Interviewer: The target is Coenzyme Q-binding protein COQ10 START domain-containing protein, from Agrococcus: MVGPWGTTDVPGPSATGGWLEEAMLQVDERLEIDAPRHEVFRMWTDFERFPSFMTGVESVFAETKERLRWRVSIEGVEPSFYALITERVPDRRIAWVSVDLATMGWWGDLTDLDDGRTCMMVRVVWAPRGDDRAPADAKPLDERTIRCGLLRFRTLVQEAFEKAA

The starting nanobody, numbered sequentially along its chain, is: EVQLVESGGRLVRTGGSLRLSCAASGSTSSIIPIGWFRQAPGKEREVVALITPKIGVTWHADFVKGRFTISRDNAKNTVYLQMNSLKPEDTAVYYCAAILRGSVFYYWGQGTQVTVSS

This is the structural model for those sequences.
């Protein structure tokens, strides 16, 4: 599936990495949400709410509009890292990448459906922690966990919008 | 793919100033953040400052705020780190690093040594 980011968004081997493609995991997800784009965007960019729907996120603190401090739970370890907002187009697009310890990036794109609902396209790209080629069972975040979190987000947005109507 | 070439590292006295440059080449239109890390001997690499070339958002680590400023010259595909009020603890190899669109890994330059004498 080609996401909104195109086929060239997946990194290839590089002079400094050499192992990036083999270490990278990716989820592309499309959701139809029964709420207008503005409401979806407002709640998706309420980063301090992420623990309420995304398993593995302990907290997010928005130090500035562009600087986020994340704490996550990975197999009993709770690393913290900074993320930088790299794209922000109101009601349309939001993206962020980790910039110090953890290697993770999130890209979201919102478009209108004909009936005032929202189509949300999400890409999450991450590398497993550690560079010692841990066994396959050492992956703390997986595709199913991401998808379940996105489905919970959809429910929260839809319920919030319905209560406000 | 990108190549990153740092320059400007040298010996300076405490309280001095120095400007580092990082020239980027290759797939530079795909760079999302680019900036500087440093690594002192026996210590872990740490992020110093980053900038998003297309939108100009900057990020500075707390330990350098007020002293270091990152800037860009997109026509030259170059980023700069202006380092003022240098301290001996700023002694490190400074690396230019960038993330390309679709990746979460940094591409690294070769590093430039900064030494701050007492």
């Amino acid at each position: 599936m080609v996401g909104p980011w195109g086929t060239t968004d997946v990194p290839g081997p590089s002079a400094t990495g050499g192992w990036l493609e083999e270490a990278m995991l990716q989820v592309d997800e499309r959701l139809e949400i029964d709420a207008p784009r503005h409401e979806v965007f407002r709640m998706w960019t309420d980063f301090e709410r992420f623990p309420s729907f995304m398993t593995g996120v302990e907290s997010v603190f928005a130090e500035t509009k562009e600087r986020l401090r994340w704490r996550v739970s990975i197999e009993g370890v709770e690393p913290s890292f900074y993320a930088l907002i790299t794209e922000r187009v109101p009601d349309r697009r939001i993206a962020w990448v980790s910039v110090d310890l953890a290697t993770m990036g999130w890209w979201g794109d919102l478009t209108d459906l004909d009936d005032g609902r929202t189509c949300m396209m999400v890409r999450v790209v991450w590398a497993p922690r550690g560079d010692d080629r841990a066994p396959a069972d050492a992956k703390p975040l997986d595709e199913r966990t991401i998808r379940c979190g996105l489905l919970r987000f959809r429910t929260l947005v839809q319920e919030a919008f319905e209560k406000a109507a | 793919e990108v190549q990153l070439v740092e320059s400007g590292g040298r010996l300076v006295r405490t309280g001095g100033s120095l400007r580092l440059s990082c020239a980027a080449s290759g797939s530079t239109s795909s760079i999302i953040p680019i900036g500087w890390f440093r690594q002192a001997p026996g210590k872990e690499r740490e992020v110093v400052a980053l900038i998003t070339p297309k939108i100009g958002v900057t990020w500075h680590a707390d330990f350098v705020k007020g002293r270091f400023t990152i800037s860009r010259d997109n026509a030259k595909n170059t980023v700069y780190l202006q380092m003022n009020s240098l301290k001996p603890e700023d002694t490190a190899v400074y690396y230019c690093a960038a993330i390309l669109r679709g990746s979460v890994f940094y591409y690294w330059g070769q590093g430039t040594q900064v030494t701050v004498s007492s």

Designer: All structures and outcomes here are computed predictions, not measurements.

Interviewer: What happens with I55->T, in the binder's CDR2?

Designer: I55 only grazes target T86. The mutant ranks higher and becomes the running best. Threonine finds no steady partner, and the binder shifts, losing contacts that include its R101 salt bridge to target E87. The contacts don't explain the gain.

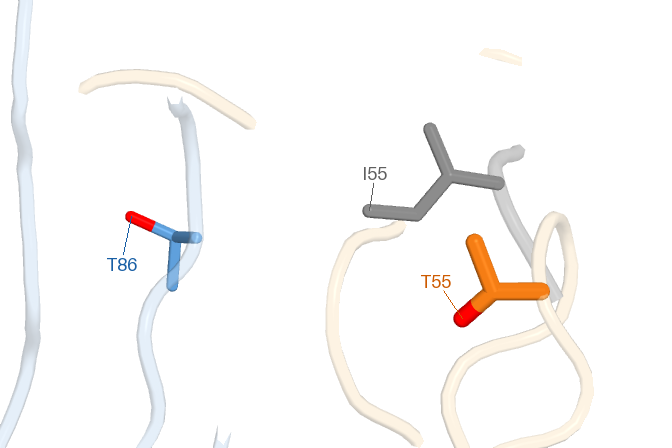
I55->T beside target T86, with the old side chain gray, the new one orange and target residues blue. Each close-up shows one of several predicted models, with close polar atoms joined by dashes; the text goes by what most predictions agree on, which may be fewer bonds.

Interviewer: With T55 in place, what about P33->L in CDR1?

Designer: The proline lightly touches L84 on a target strand. This mutant ranks higher, so L33 is carried forward. Leucine brushes target L84 and V97, while binder W59 trades packing on target R67 for L84 and V99. The benefit may come from that resettling.

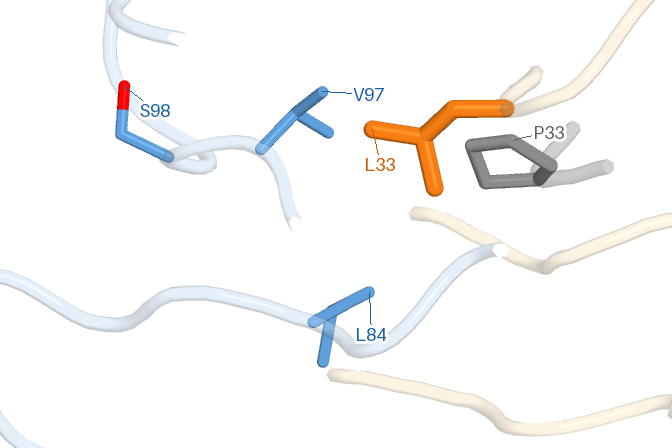
P33->L with target L84, V97 and S98.

Interviewer: And G102->Y, in CDR3?

Designer: Glycine makes only marginal contact with target W107. The mutant ranks higher and takes over as the running best. Tyrosine lies against target W107 and R123, and in the adjusted pose binder I32, T52 and K54 meet target W107, L84 and E87, respectively. The ring probably covers a surface that glycine leaves bare.

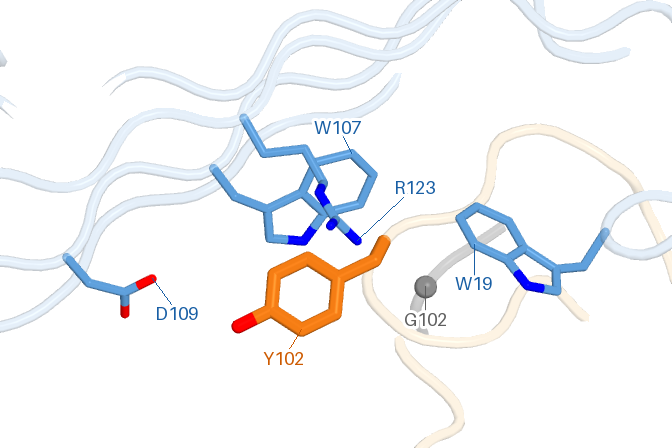
G102->Y with target W19, W107, D109 and R123.

Interviewer: How does Y102->L compare?

Designer: It replaces the ring resting on target W107 and R123, and it ranks lower, so tyrosine stays. Leucine touches target W5 and W107 and forms a backbone hydrogen bond to R123, but the binder moves, and its I32 leaves target W107. A broad aromatic face may suit the flat tryptophan and arginine groups better than a branched chain.

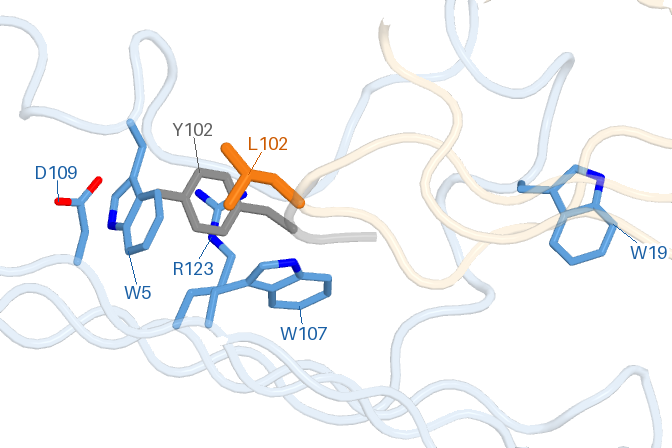
Y102->L with target W5, W19, W107, D109 and R123.

Interviewer: What does V57->R do in CDR2?

Designer: V57 sits against E66 in a target loop. The mutant ranks far lower and is dropped. Arginine does form a salt bridge with E66, but the pose changes, and binder K54 and T55 lose contacts along target I85, T86 and E87. Accommodating the long side chain seems to cost more than the charge pair returns.

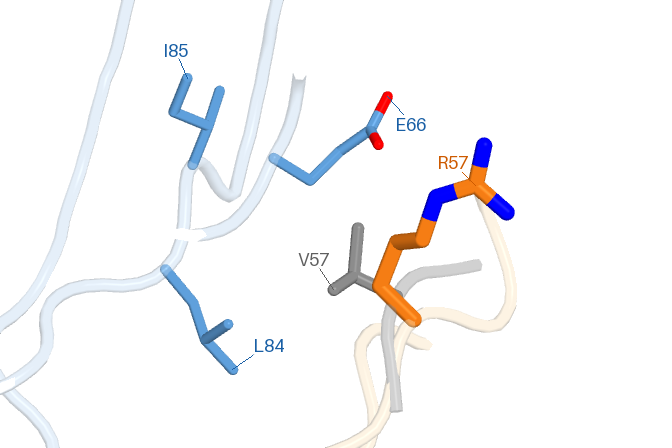
V57->R with target E66, L84 and I85.

Interviewer: What about Y106->L in CDR3?

Designer: In the running best, Y106 leans on target A102. Leucine ranks lower and isn't kept. It contacts target W19 and L101 instead, and as the binder shifts, its T52, K54 and T55 lose contacts with the strand around target I85. The tyrosine may help maintain a pose that suits CDR2.

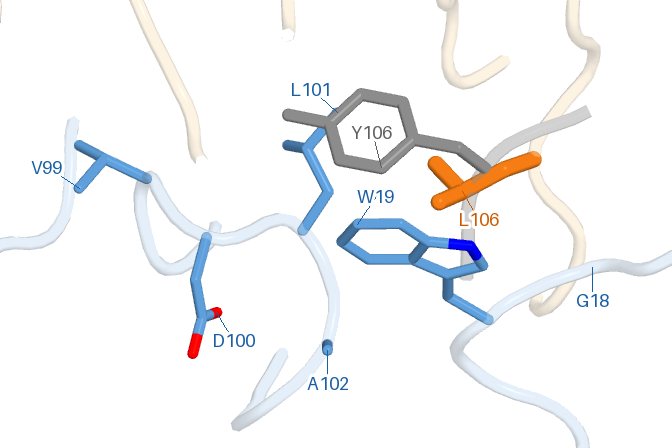
Y106->L with target W19, L101, A102 and nearby residues.

Interviewer: How does the pair T55->L + V57->A fare?

Designer: By now binder T55 lies along target I85, T86 and E87, hydrogen bonding to the I85 backbone, while V57 touches target E66. The pair ranks higher, and both replacements enter the running best. L55 covers the same stretch without the hydrogen bond, A57 still reaches E66, and binder W59 regains target Y82. More nonpolar surface at 55 or less bulk at 57 could help, but neither can be credited alone.

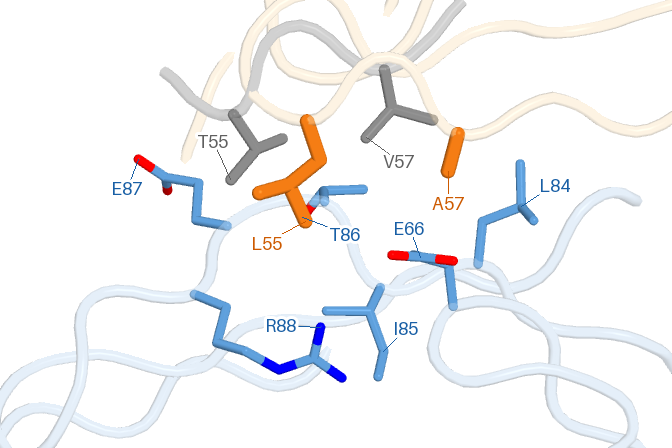
T55->L + V57->A with target E66 and L84 through R88.

Interviewer: What comes of Y106->D?

Designer: Here Y106 only skims target S98 through L101, and T103. The mutant ranks far lower, so tyrosine remains. Aspartate just reaches target G17, and in the altered pose binder V104 loses target M104 and A127, while binder F37 loses target L101. Since leucine also falls short, the ring probably supports the pose despite its light contacts, and a charge near this largely nonpolar patch may add a penalty.

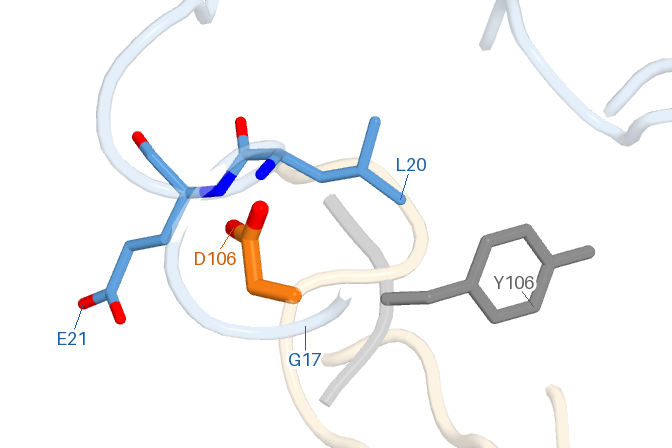
Y106->D with target G17, L20 and E21, the old binder overlaid on the new pose.

Interviewer: Back in CDR1, what about L33->F?

Designer: L33 has glancing contacts with target L84, V97 and S98. Phenylalanine ranks lower, and leucine is retained. The ring presses on target L84, V97 and V99, while binder F105 loses target L20. With leucine ahead of both proline and phenylalanine, the site may prefer a medium, flexible side chain.

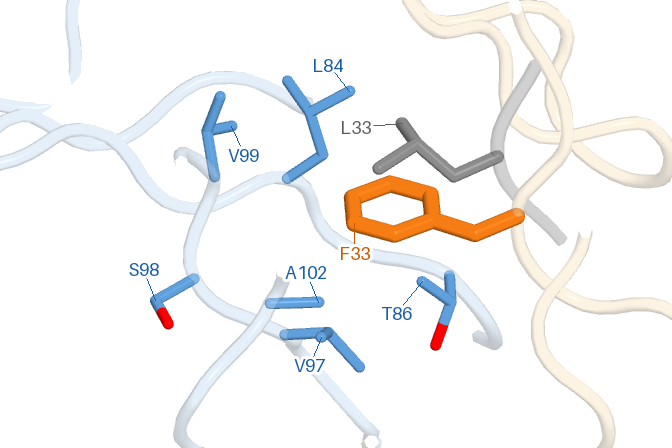
L33->F with target L84, V97, S98, V99 and nearby residues.

Interviewer: And L100->F in CDR3?

Designer: L100 rests on P11 in a target loop. The ranking is about the same, and the running best stands. Phenylalanine has no lasting contact with the target, which suggests the P11 contact contributes little.

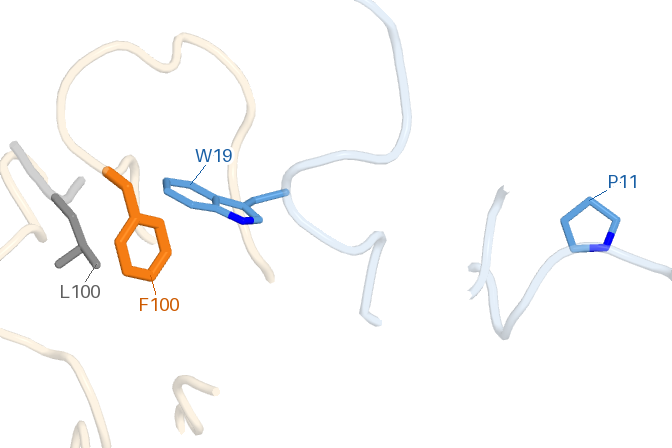
L100->F with target P11 and W19.

Interviewer: What happens with T52->A + T58->S in CDR2?

Designer: T52 sits on target L84 and T86, and T58 grazes L84. The mutant ranks about level, so both threonines stay. A52 keeps target T86, and S58 makes a backbone hydrogen bond to target R67. Binder L33 and W59 gain contacts, while F37 and W108 lose target L101. These changes may offset each other.

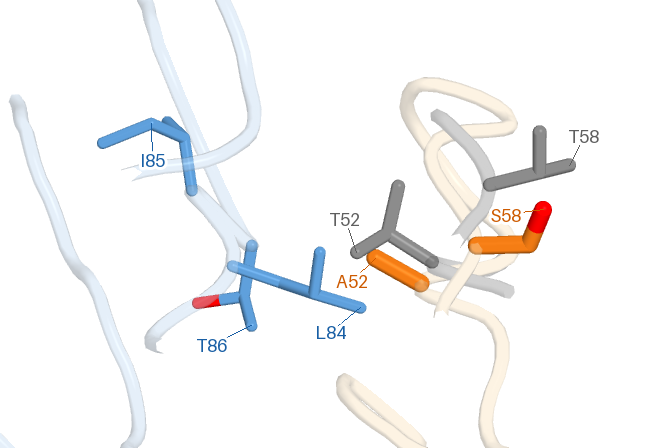
T52->A + T58->S with target L84, I85 and T86.

Interviewer: How about F105->Y in CDR3?

Designer: F105 nestles against target L20, M24 and A127. The ranking hardly moves, and the replacement isn't adopted. Tyrosine keeps M24, meets target W19 and hydrogen bonds to the backbone of target A23. Either ring seems acceptable, with no evident reward for the added bond.

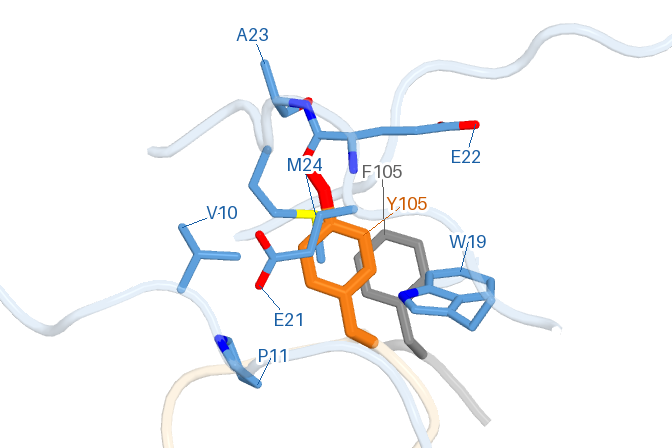
F105->Y with target W19, A23, M24 and nearby residues.

Interviewer: What does I99->W do in the same loop?

Designer: I99 is only just in contact with target V97 and T103. The mutant ranks lower and is set aside. Tryptophan spreads across target M24, V97, T103 through G105, W107 and V125. However, the binder shifts, its V104 loses target T103 and M104, and its F37 loses target L101. The large ring probably displaces neighbors that already fit well.

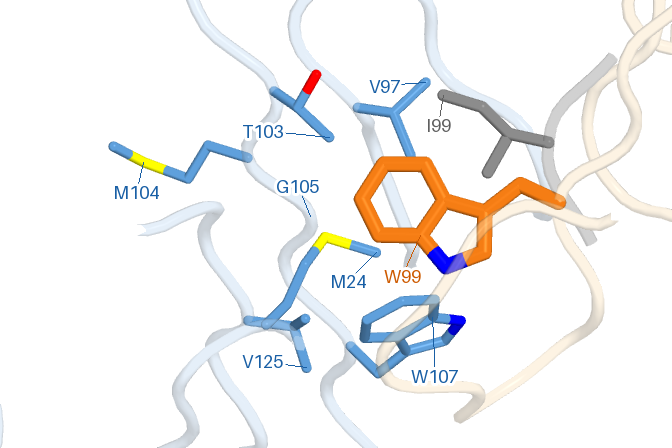
I99->W with target M24, V97, T103, M104, G105, W107 and V125.

Interviewer: And L55->V in CDR2?

Designer: L55 runs along target I85, T86 and E87. Valine ranks about equally, so leucine stays. It holds those contacts and adds target E66, while binder T52 gains a hydrogen bond to the target I85 backbone. Either side chain apparently covers this strand adequately.

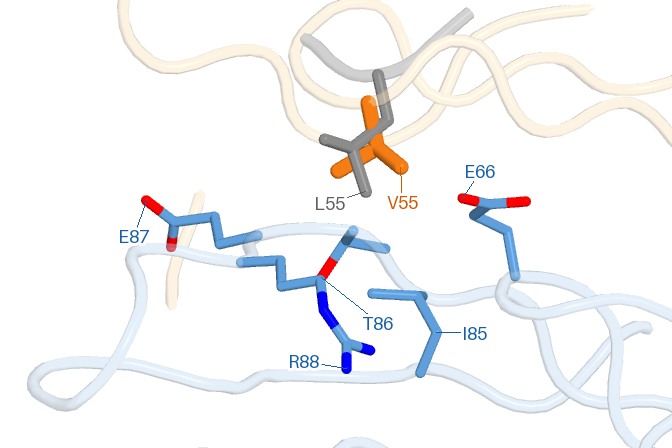
L55->V with target E66 and I85 through R88.

Interviewer: What about Y107->N in CDR3?

Designer: Binder Y107 merely brushes target P11. The ranking is essentially unchanged, and the running best is kept. Asparagine makes no stable target contact, so this ring looks more dispensable than the one at binder position 106.

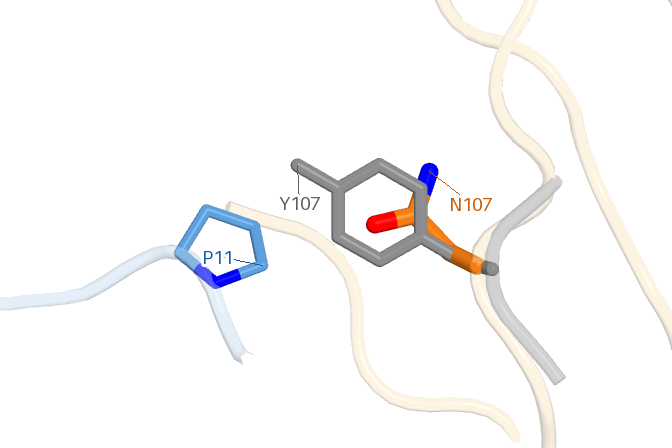
Y107->N with target P11.

Interviewer: Which design is best overall?

Designer: The one carrying P33->L + I55->L + V57->A + G102->Y relative to the start. It ranks far higher than the starting nanobody, and its interface is predicted with confidence. Its sequence is: EVQLVESGGRLVRTGGSLRLSCAASGSTSSIILIGWFRQAPGKEREVVALITPKLGATWHADFVKGRFTISRDNAKNTVYLQMNSLKPEDTAVYYCAAILRYSVFYYWGQGTQVTVSS

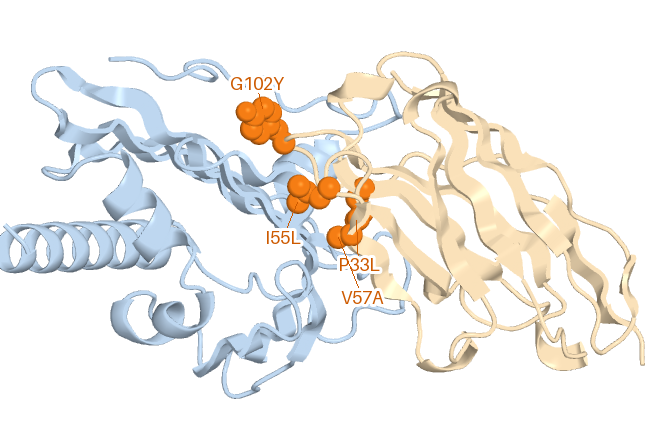
The whole final complex, with the target pale blue, the binder pale orange and side chains that differ from the start as orange spheres.

Interviewer: What does this target want from a binder?

Designer: The predictions favor mostly nonpolar packing across its strands. In CDR3, that means tyrosine at 102 against target W5, W107 and R123, valine at 104 against target T103, M104 and V125 through A127, an aromatic ring at 105 near target M24, and tyrosine retained at 106.

In CDR2, they favor leucine or valine at 55 along target I85 through E87, together with alanine at 57, and in CDR1, leucine at 33. The modelled interface also has binder W59 on target R67, Y82, L84 and V99, framework F37 and W108 on target L101, and salt bridges from binder R101 and E44 to target E87 and R133. Like V104, these are never replaced, so their importance is inferred from contacts alone.

The predictions disfavor bulky rings at binder 33 and 99, arginine at 57, leucine in place of tyrosine at 102 or 106, and especially aspartate at 106. Extra packing or a new salt bridge can come with weaker predicted binding when other parts of the interface lose their hold.